Designing a minibinder for a YgiT family protein

The target is a zinc finger/helix-turn-helix protein of the YgiT family, from Negativicutes.

Target sequence: MDDKEKKYDVETGEELVRDVRPMTISYAGHQMTFSMPGWYPKDNDEGTFTDDDMKVYDKALNQLKAESEHLLKPMEIRAIRKKLKLTQVQAGTILGGGKKAFQKYESDEILPSRAISNLLRVLAVQPSLLQTIM

Starting minibinder: LPYLPPLLEAGKGSGLSEDELRDLAISFDAVIARLLKNQDIDDPDDQRRLSEQLYKELEEFIKKFPKATDEDARIFAQTKAPKAVQKFAQ

The predicted pose of the binder on its target:
Amino acid sequence: MDDKEKKYDVETGEELVRDVRPMTISYAGHQMTFSMPGWYPKDNDEGTFTDDDMKVYDKALNQLKAESEHLLKPMEIRAIRKKLKLTQVQAGTILGGGKKAFQKYESDEILPSRAISNLLRVLAVQPSLLQTIM
Amino acid sequence: LPYLPPLLEAGKGSGLSEDELRDLAISFDAVIARLLKNQDIDDPDDQRRLSEQLYKELEEFIKKFPKATDEDARIFAQTKAPKAVQKFAQ
């Protein structure tokens, strides 16, 4: 094991190990527990986190928000966009949010609005309705 | 940078330079902004109160551990800020 895999907590002096442990997060009265990578002490789950670790945290929180507000998930948005035969730029231009919006929805960088999620649900049921907003 | 002056004061006994403390404040402001957005905390008074709380915690860390590096301070901030914002949002 090299020196990069050994860390000590500045506050406690405890040795930290690289691990993945459960973390519970909350949004709007809802909770989820997910697997959080980090540097953890042996005897508790009070870990420390790098920027890359926090990307995992951010994605979990986006998932919780999307579930709590019944928003479409990145893969669902991608599937509906492909069903409509639209590029990401076309989808953002026609359906709203701008040219970069669907790239960001599908990479889980930002969440869609409730309105865009509902519009995509309607169009997924009857794609011919796309003609009414073009 | 509205929280920089107290941070500079807190760091006077530490090994962190003024430039390092400024870079830390820029980084921490970005972390706080992202967390506030992710929890939809839009009220300016709530944003200010949370920011002040988080900076007070960072200042206390720097005073308690004056030999901490800028990396140590960034890790502390990244670890504590999500917990504080989560607790506030409950």
């Amino acid at each position: 094991m090299d020196d990069k895999e050994k860390k000590y907590d500045v506050e406690t002096g405890e040795e930290l190990v690289r691990d993945v442990r459960p973390m519970t997060i909350s949004y709007a009265g809802h909770q989820m527990t997910f697997s959080m990578p980090g540097w953890y002490p042996k005897d508790n789950d009070e870990g420390t986190f790098t920027d890359d670790d926090m990307k995992v945290y951010d994605k979990a929180l986006n998932q919780l928000k999307a579930e709590s507000e019944h928003l479409l998930k990145p893969m669902e948005i991608r599937a509906i966009r492909k069903k409509l035969k639209l590029t990401q730029v076309q989808a953002g231009t026609i359906l709203g949010g701008g040219k970069k919006a669907f790239q960001k929805y599908e990479s889980d960088e930002i969440l869609p609005s409730r309105a865009i999620s509902n519009l995509l649900r309607v169009l997924a049921v009857q794609p011919s309705l796309l003609q009414t907003i073009m | 940078l509205p929280y920089l002056p107290p941070l500079l004061e807190a760091g006077k006994g530490s090994g962190l330079s003024e430039d390092e403390l400024r870079d830390l404040a820029i980084s921490f402001d970005a972390v706080i902004a992202r967390l506030l957005k992710n929890q939809d905390i839009d009220d300016p008074d709530d944003q200010r109160r949370l920011s002040e709380q988080l900076y007070k915690e960072l200042e206390e860390f720097i005073k308690k551990f004056p030999k901490a590096t800028d990396e140590d301070a960034r890790i502390f901030a990244q670890t504590k800020a999500p917990k504080a914002v989560q607790k506030f949002a409950q």

All structures and outcomes here are computed predictions, and real binding may differ.

1. Gln78, in the binder's fourth helix, hydrogen bonds to the side chain and backbone of the target's Asp51. What happens with Q78L? The variant ranks worse, and its position on the target becomes uncertain. Leucine's side chain cannot form hydrogen bonds, so it probably leaves the aspartate without a suitable partner.

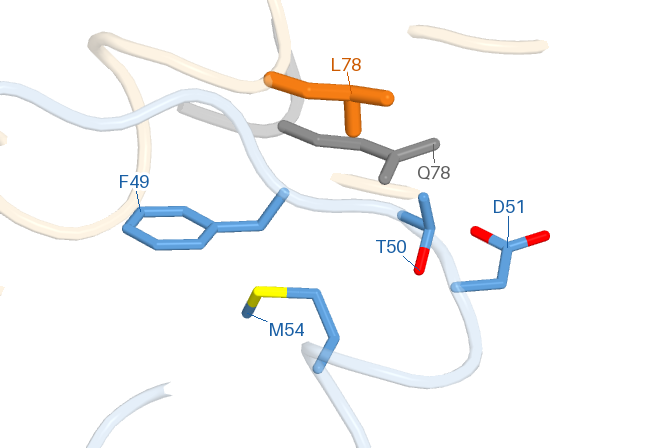
Q78L near target Phe49, Thr50, Asp51 and Met54, with the old side chain gray, the new one orange and target residues blue. Here and below, any dashes link polar atoms that lie close in one sampled model; the text follows the consensus of the predictions, so the two can differ.

2. Can I26E matter, when Ile26 in the binder's second helix has no lasting contact with the target? The variant ranks far better and becomes the best design so far. Glu26 makes no lasting contact either, and binder Gln86 loses a hydrogen bond to target Tyr57. The contacts do not explain the gain.

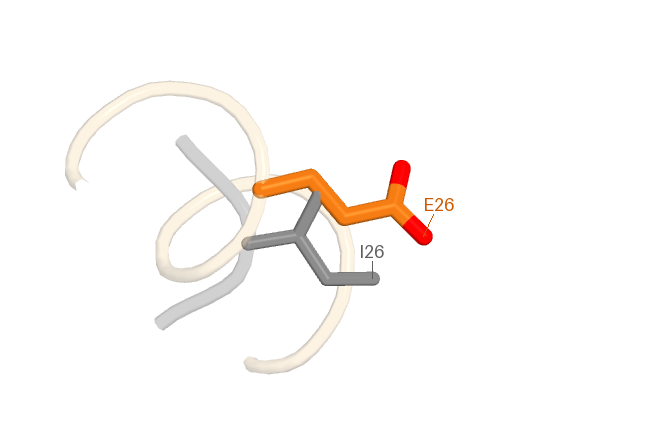
I26E, with no target residue near enough to draw.

3. Binder Asn38, also in the second helix, rests against target Leu61. What does N38Q do by lengthening it? The calculation favors this variant, and it is carried forward. Gln38 still touches Leu61 and now hydrogen bonds to target Asp58, plausibly thanks to its extra reach. Elsewhere, binder Gln86 regains its bond to Tyr57, while binder Pro82 loses touch with target Met54.

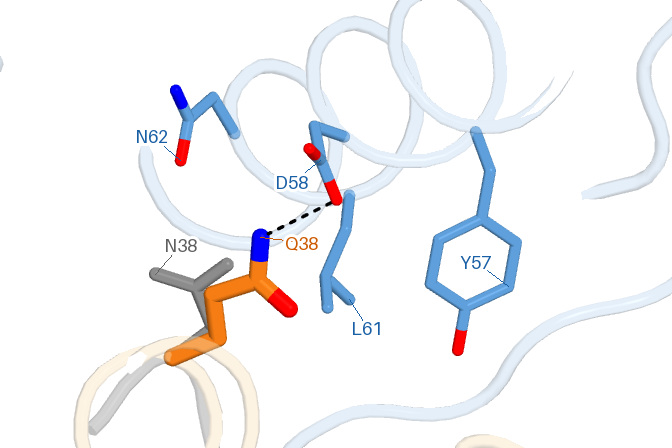
N38Q beside target Tyr57, Asp58, Leu61 and Asn62.

4. Phe76 in the binder's fourth helix lies against target Glu11. How does a polar neighbor, F76Q, suit that glutamate? It ranks far worse, with no reliable placement on the target. The ring may offer a broad surface to the glutamate's carbon chain, or support the binder's own fold, in a way glutamine cannot.

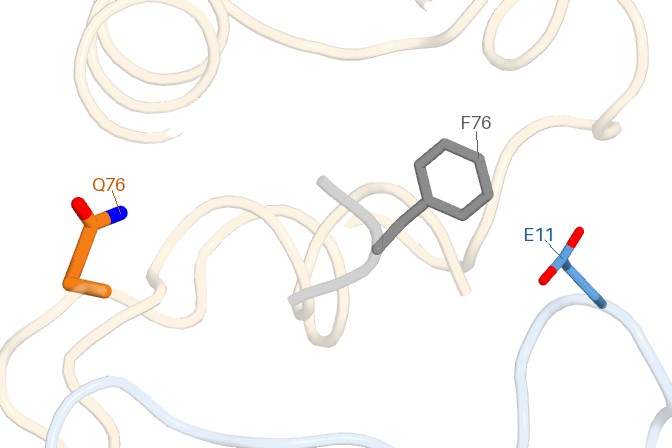
F76Q near target Glu11, overlaid on the earlier design's pose.

5. The binder's loop residue Asp40 touches and hydrogen bonds to target Tyr27 and forms a salt bridge with Lys65, but lies near the like-charged Glu69. Binder Lys80 pairs with target Glu11. What if D40N and K80L remove both charges? The calculation strongly disfavors the pair and cannot settle on a complex. Losing the salt bridges may outweigh any relief near Glu69, though neither replacement can be blamed alone.

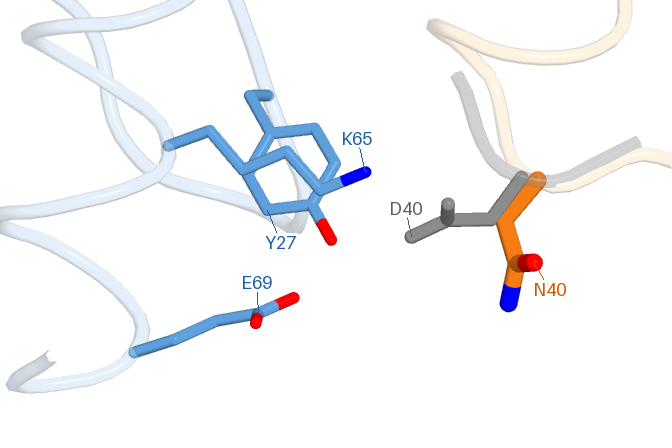
D40N near target Tyr27, Lys65 and Glu69, overlaid on the earlier design's pose.

6. Binder Asp40 has those same partners, while binder Gln78 now hydrogen bonds to target Asp51 and the backbone of Phe49 and Thr50, and leans on Met54. How do D40G and Q78V fare together? They rank far worse, leaving no dependable bound arrangement. Neither new residue has a side chain that can hydrogen bond, a likely cost that cannot be divided between them.

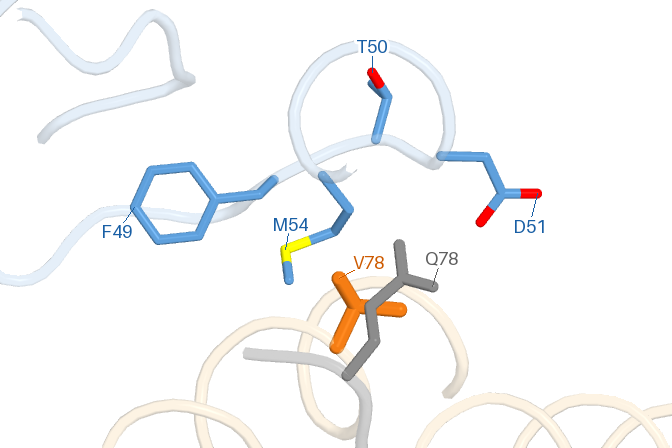
Q78V beside target Phe49, Thr50, Asp51 and Met54.

7. Gln86, in the binder's fourth helix, touches Ile25 on a target strand and hydrogen bonds to Tyr57 and the backbone of Ser26. What follows when Q86G removes its side chain? The variant ranks far worse, and the model cannot place it with confidence. The link between the target's strand and helix is presumably lost, and glycine may also loosen the binder's helix.

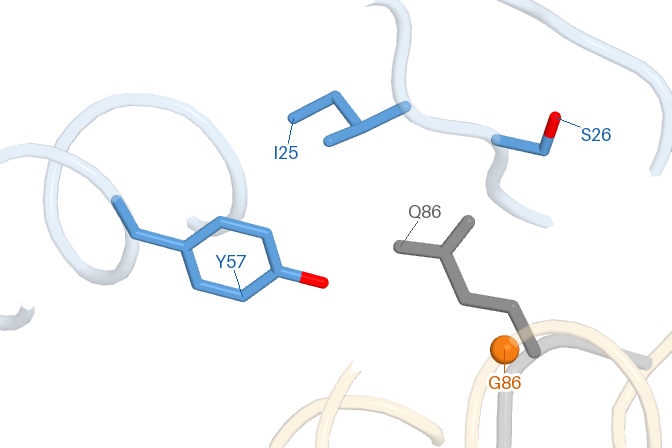
Q86G near target Ile25, Ser26 and Tyr57.

8. Phe65, in a binder loop, covers target Val10 and Glu11. What comes of exchanging one ring for another with F65H? The ranking is about the same, so phenylalanine stays. His65 touches the same residues, suggesting that a smaller, more polar ring can do this job.

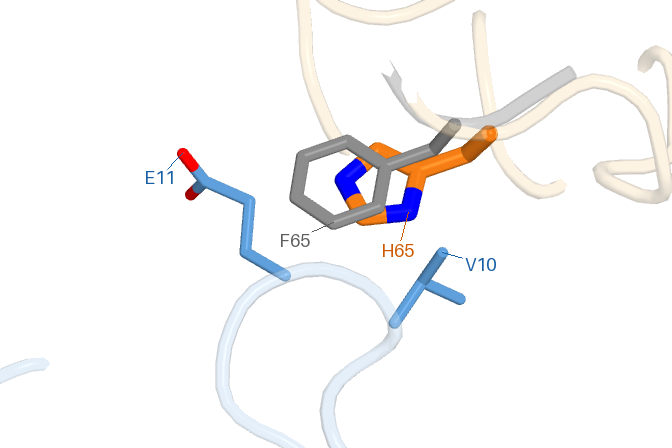
F65H beside target Val10 and Glu11.

9. Pro82 in the binder's fourth helix touches only target Tyr57. What does the larger side chain of P82H bring? The variant ranks roughly level with the best design so far and is not kept. His82 reaches target Phe49 and Met54 as well, and binder Gln86 settles against Tyr57. Losses may offset this: the binder's Asp40 no longer pairs with Lys65, its Arg34 packs less against Asp58, and its Thr79 loses touch with Phe49.

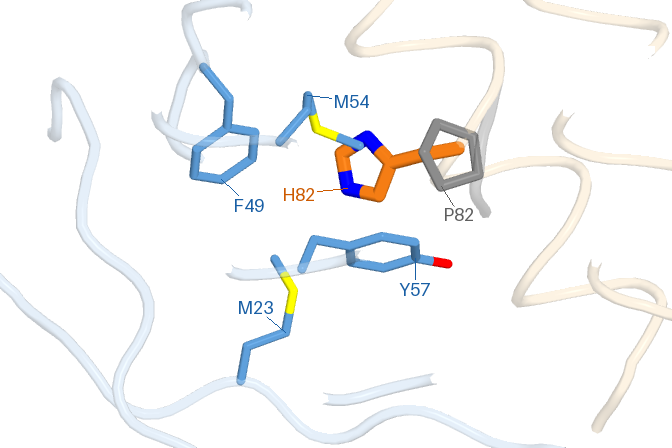
P82H among target Met23, Phe49, Met54 and Tyr57.

10. Binder Gln78 bonds to the acidic Asp51 and the nearby target backbone. How does a positive charge, Q78K, compare? It is strongly disfavored by the calculation, which finds no convincing complex. An amide both donates and accepts hydrogen bonds, whereas lysine only donates, so opposite charge alone is apparently no substitute.

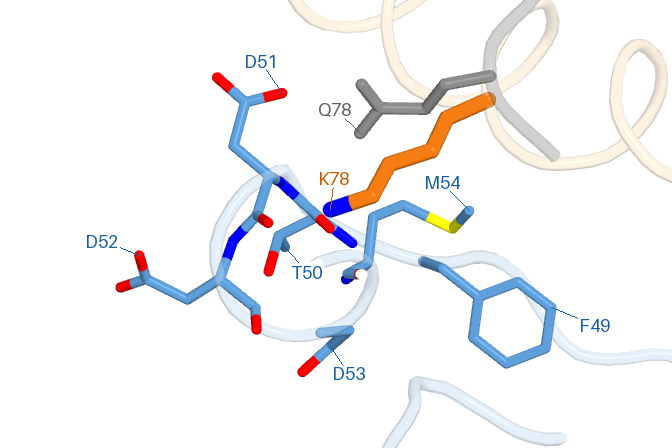
Q78K near target Phe49, Thr50, Asp51, Asp52, Asp53 and Met54, overlaid on the earlier design's pose.

11. What about Q78R at that same hydrogen-bonding position, together with K37Q, where binder Lys37 only grazes target Lys65? This variant ranks worse. Gln37 still just brushes Lys65. Arg78 forms a salt bridge with Asp51 and touches Thr50 and Met54, but the bonds to the target backbone are gone, and binder Thr79 loses contact with target Thr48. The salt bridge may not repay those losses, although K37Q could also contribute.

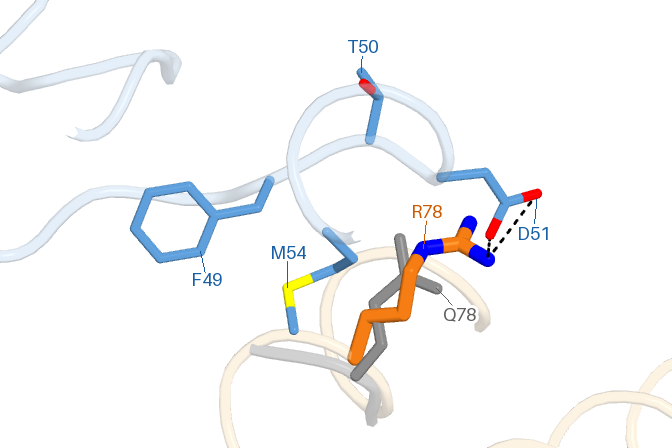
Q78R beside target Phe49, Thr50, Asp51 and Met54.

12. Binder Gln86 combines contact with target Ile25 and hydrogen bonds to Ser26 and Tyr57. How does Q86L, similar in size but nonpolar, perform? It ranks far worse, and no trustworthy complex emerges. Leucine could in principle suit Ile25, so the result suggests that the amide's hydrogen bonds matter beyond simply filling space.

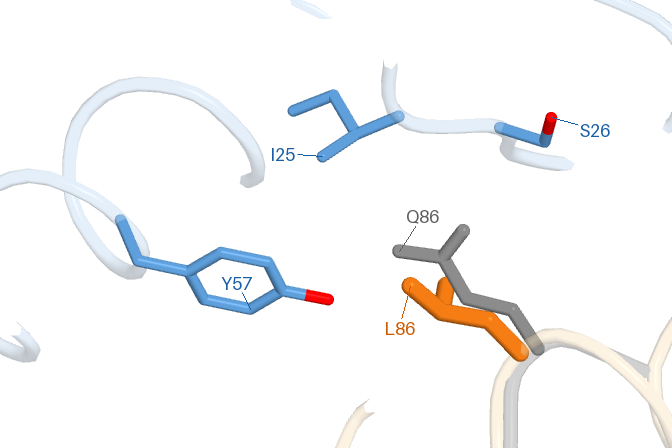
Q86L near target Ile25, Ser26 and Tyr57, overlaid on the earlier design's pose.

13. Ile75 in the binder's fourth helix sits against target Thr48, and Gln86 links Ile25, Ser26 and Tyr57. What is the effect of I75H with Q86S? The calculation strongly disfavors them, and the binder's placement is unresolved. Serine is probably too short to span glutamine's partners, but histidine may also fit poorly, and the effects cannot be separated.

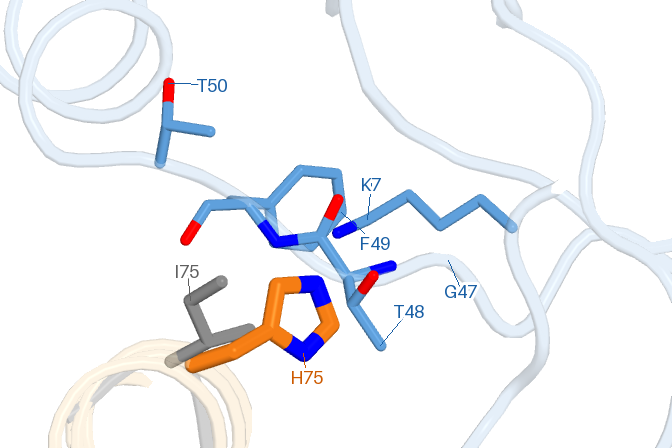
I75H near target Lys7, Gly47, Thr48, Phe49 and Thr50, overlaid on the earlier design's pose.

14. Phe61 in the binder's third helix lies over target Val10 and Glu11, and the binder's loop residue Ala68 skims Val10. How are the charges of F61K and A68D received? The variant ranks far worse, without a well-defined position on the target. Lysine might have paired with Glu11, but charged groups near the nonpolar valine may be costly. Either replacement, or both, could be responsible.

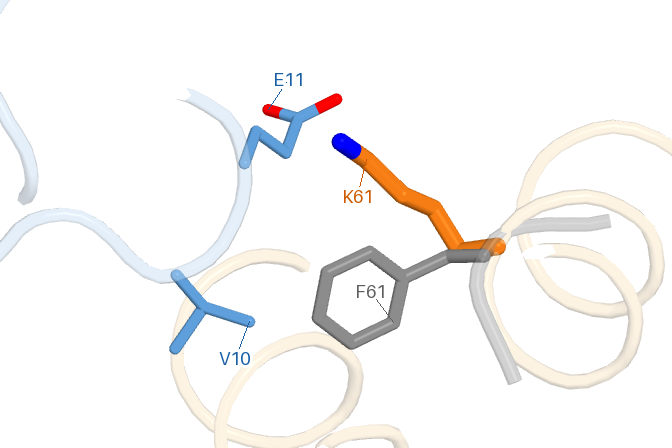
F61K near target Val10 and Glu11, overlaid on the earlier design's pose.

15. What if Q86W puts a large ring where binder Gln86 meets target Ile25, Ser26 and Tyr57? This too ranks far worse, with no credible docking. Tryptophan can donate a hydrogen bond but lacks the amide's shape and accepting oxygen. Taken with glycine and leucine, it points to a specific need for glutamine's geometry.

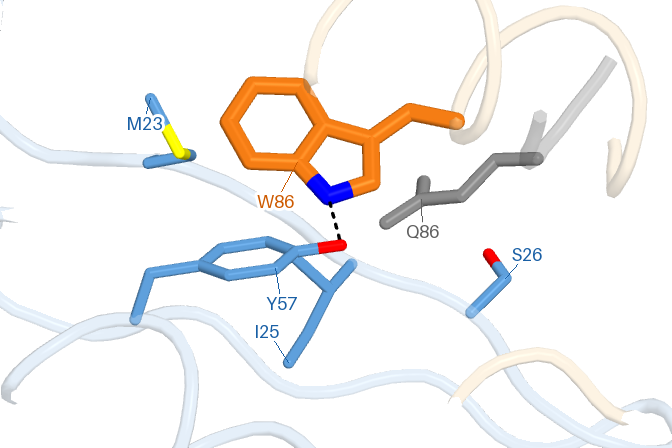
Q86W near target Met23, Ile25, Ser26 and Tyr57.

16. Binder Phe65 covers target Val10 and Glu11. Is F65L, which stays nonpolar, an equivalent? The calculation strongly disfavors it and leaves the complex uncertain. Since histidine is tolerated here, a flat ring seems to matter more than hydrophobicity.

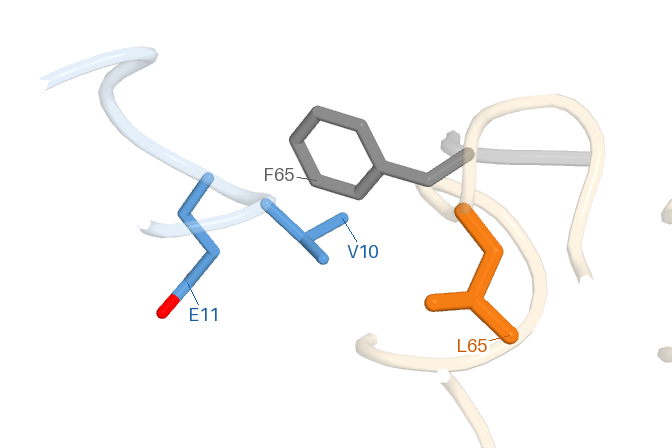
F65L near target Val10 and Glu11, overlaid on the earlier design's pose.

17. In the binder's fourth helix, Asp72 touches target Val10 and Pro82 touches target Tyr57. What do D72E and P82M do together? The variant ranks better and becomes the best design so far. Glu72 keeps the Val10 contact, while Met82 nestles among target Met23, Phe49, Met54 and Tyr57. Binder Lys83 gains a hydrogen bond to the backbone of target Gly47, and Gln86 leans on Tyr57, although the Asp40 salt bridge and the packing of Arg34 against Asp58 are lost. Flexible, nonpolar methionine plausibly suits this hydrophobic patch, but without either replacement tested alone, the credit belongs to the pair.

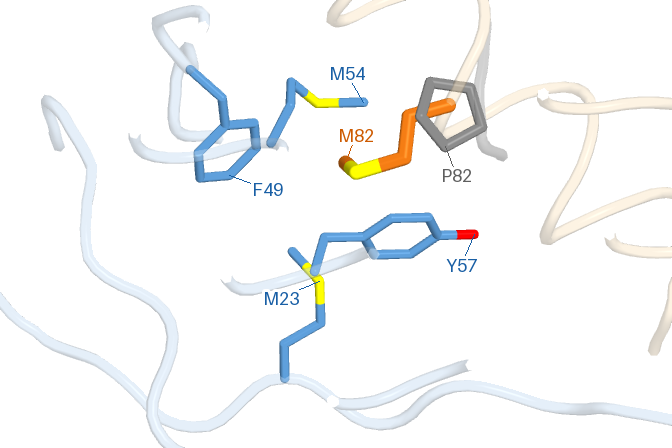
P82M among target Met23, Phe49, Met54 and Tyr57.

18. Binder Phe61 rests on target Val10 and Glu11. How does F61L treat that contact? The ranking hardly changes, and the replacement is not adopted. Leu61 keeps both partners. Binder Phe65 loses Val10 as Phe76 picks it up, Ile75 reaches target Phe49, and Lys80 pairs with Glu11. Nonpolar bulk appears sufficient at position 61, even without a ring.

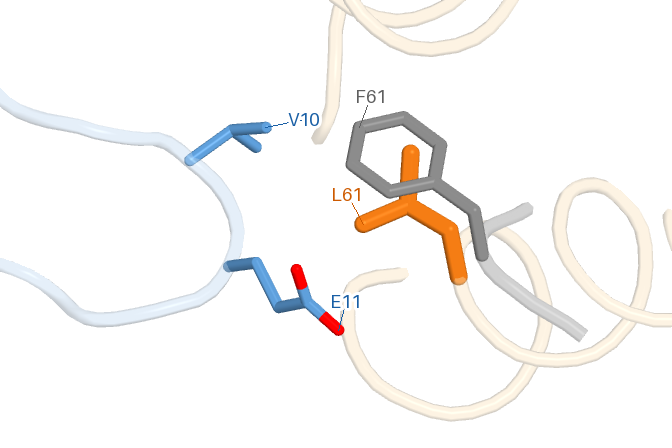
F61L beside target Val10 and Glu11.

The best design overall is variant 17, which carries I26E, N38Q, D72E and P82M. It ranks far better than the starting design, and its interface is predicted with confidence.

Final minibinder: LPYLPPLLEAGKGSGLSEDELRDLAESFDAVIARLLKQQDIDDPDDQRRLSEQLYKELEEFIKKFPKATDEEARIFAQTKAMKAVQKFAQ

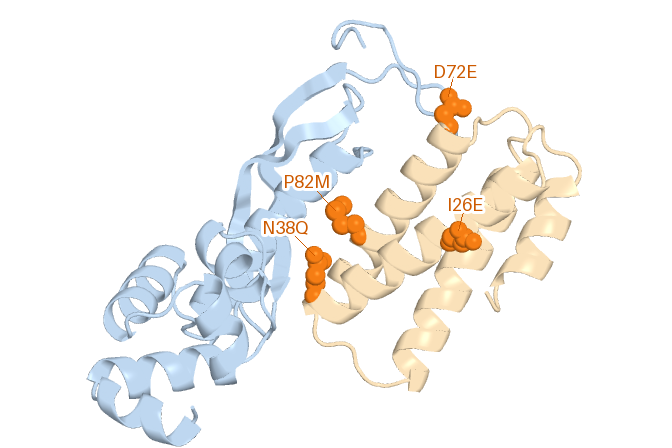
The whole final complex, with the target pale blue, the binder pale orange and side chains that differ from the start as orange spheres.

What does this target want from a binder? The predictions favor an interface built mainly on the fourth helix, with glutamine at 78 for the target's Asp51 and the backbone of Phe49 and Thr50, and glutamine at 86 for its Ser26 backbone and Tyr57. Every variant that alters either one ranks worse. Between them, methionine at 82 fills the patch formed by target Met23, Phe49, Met54 and Tyr57, though it is favored only in a variant that also has glutamate at 72.

Around target Val10 and Glu11, the calculation favors phenylalanine at binder position 76, a flat ring at 65 and a nonpolar side chain at 61. At the target's Asp58 and Leu61, it prefers glutamine to asparagine at binder position 38, with Arg34 supplying a salt bridge to Asp58. Binder Asp40 bonds to target Tyr27 and seems worth keeping, though it is never changed alone. Glutamate at binder position 26 is strongly favored for reasons the contacts do not reveal.

The predictions argue against trading the glutamines at 78 and 86 for bulk, a shorter side chain or, at 78, positive charge. They also disfavor leucine at 65, glutamine at 76, and the combination of lysine at 61 with aspartate at 68.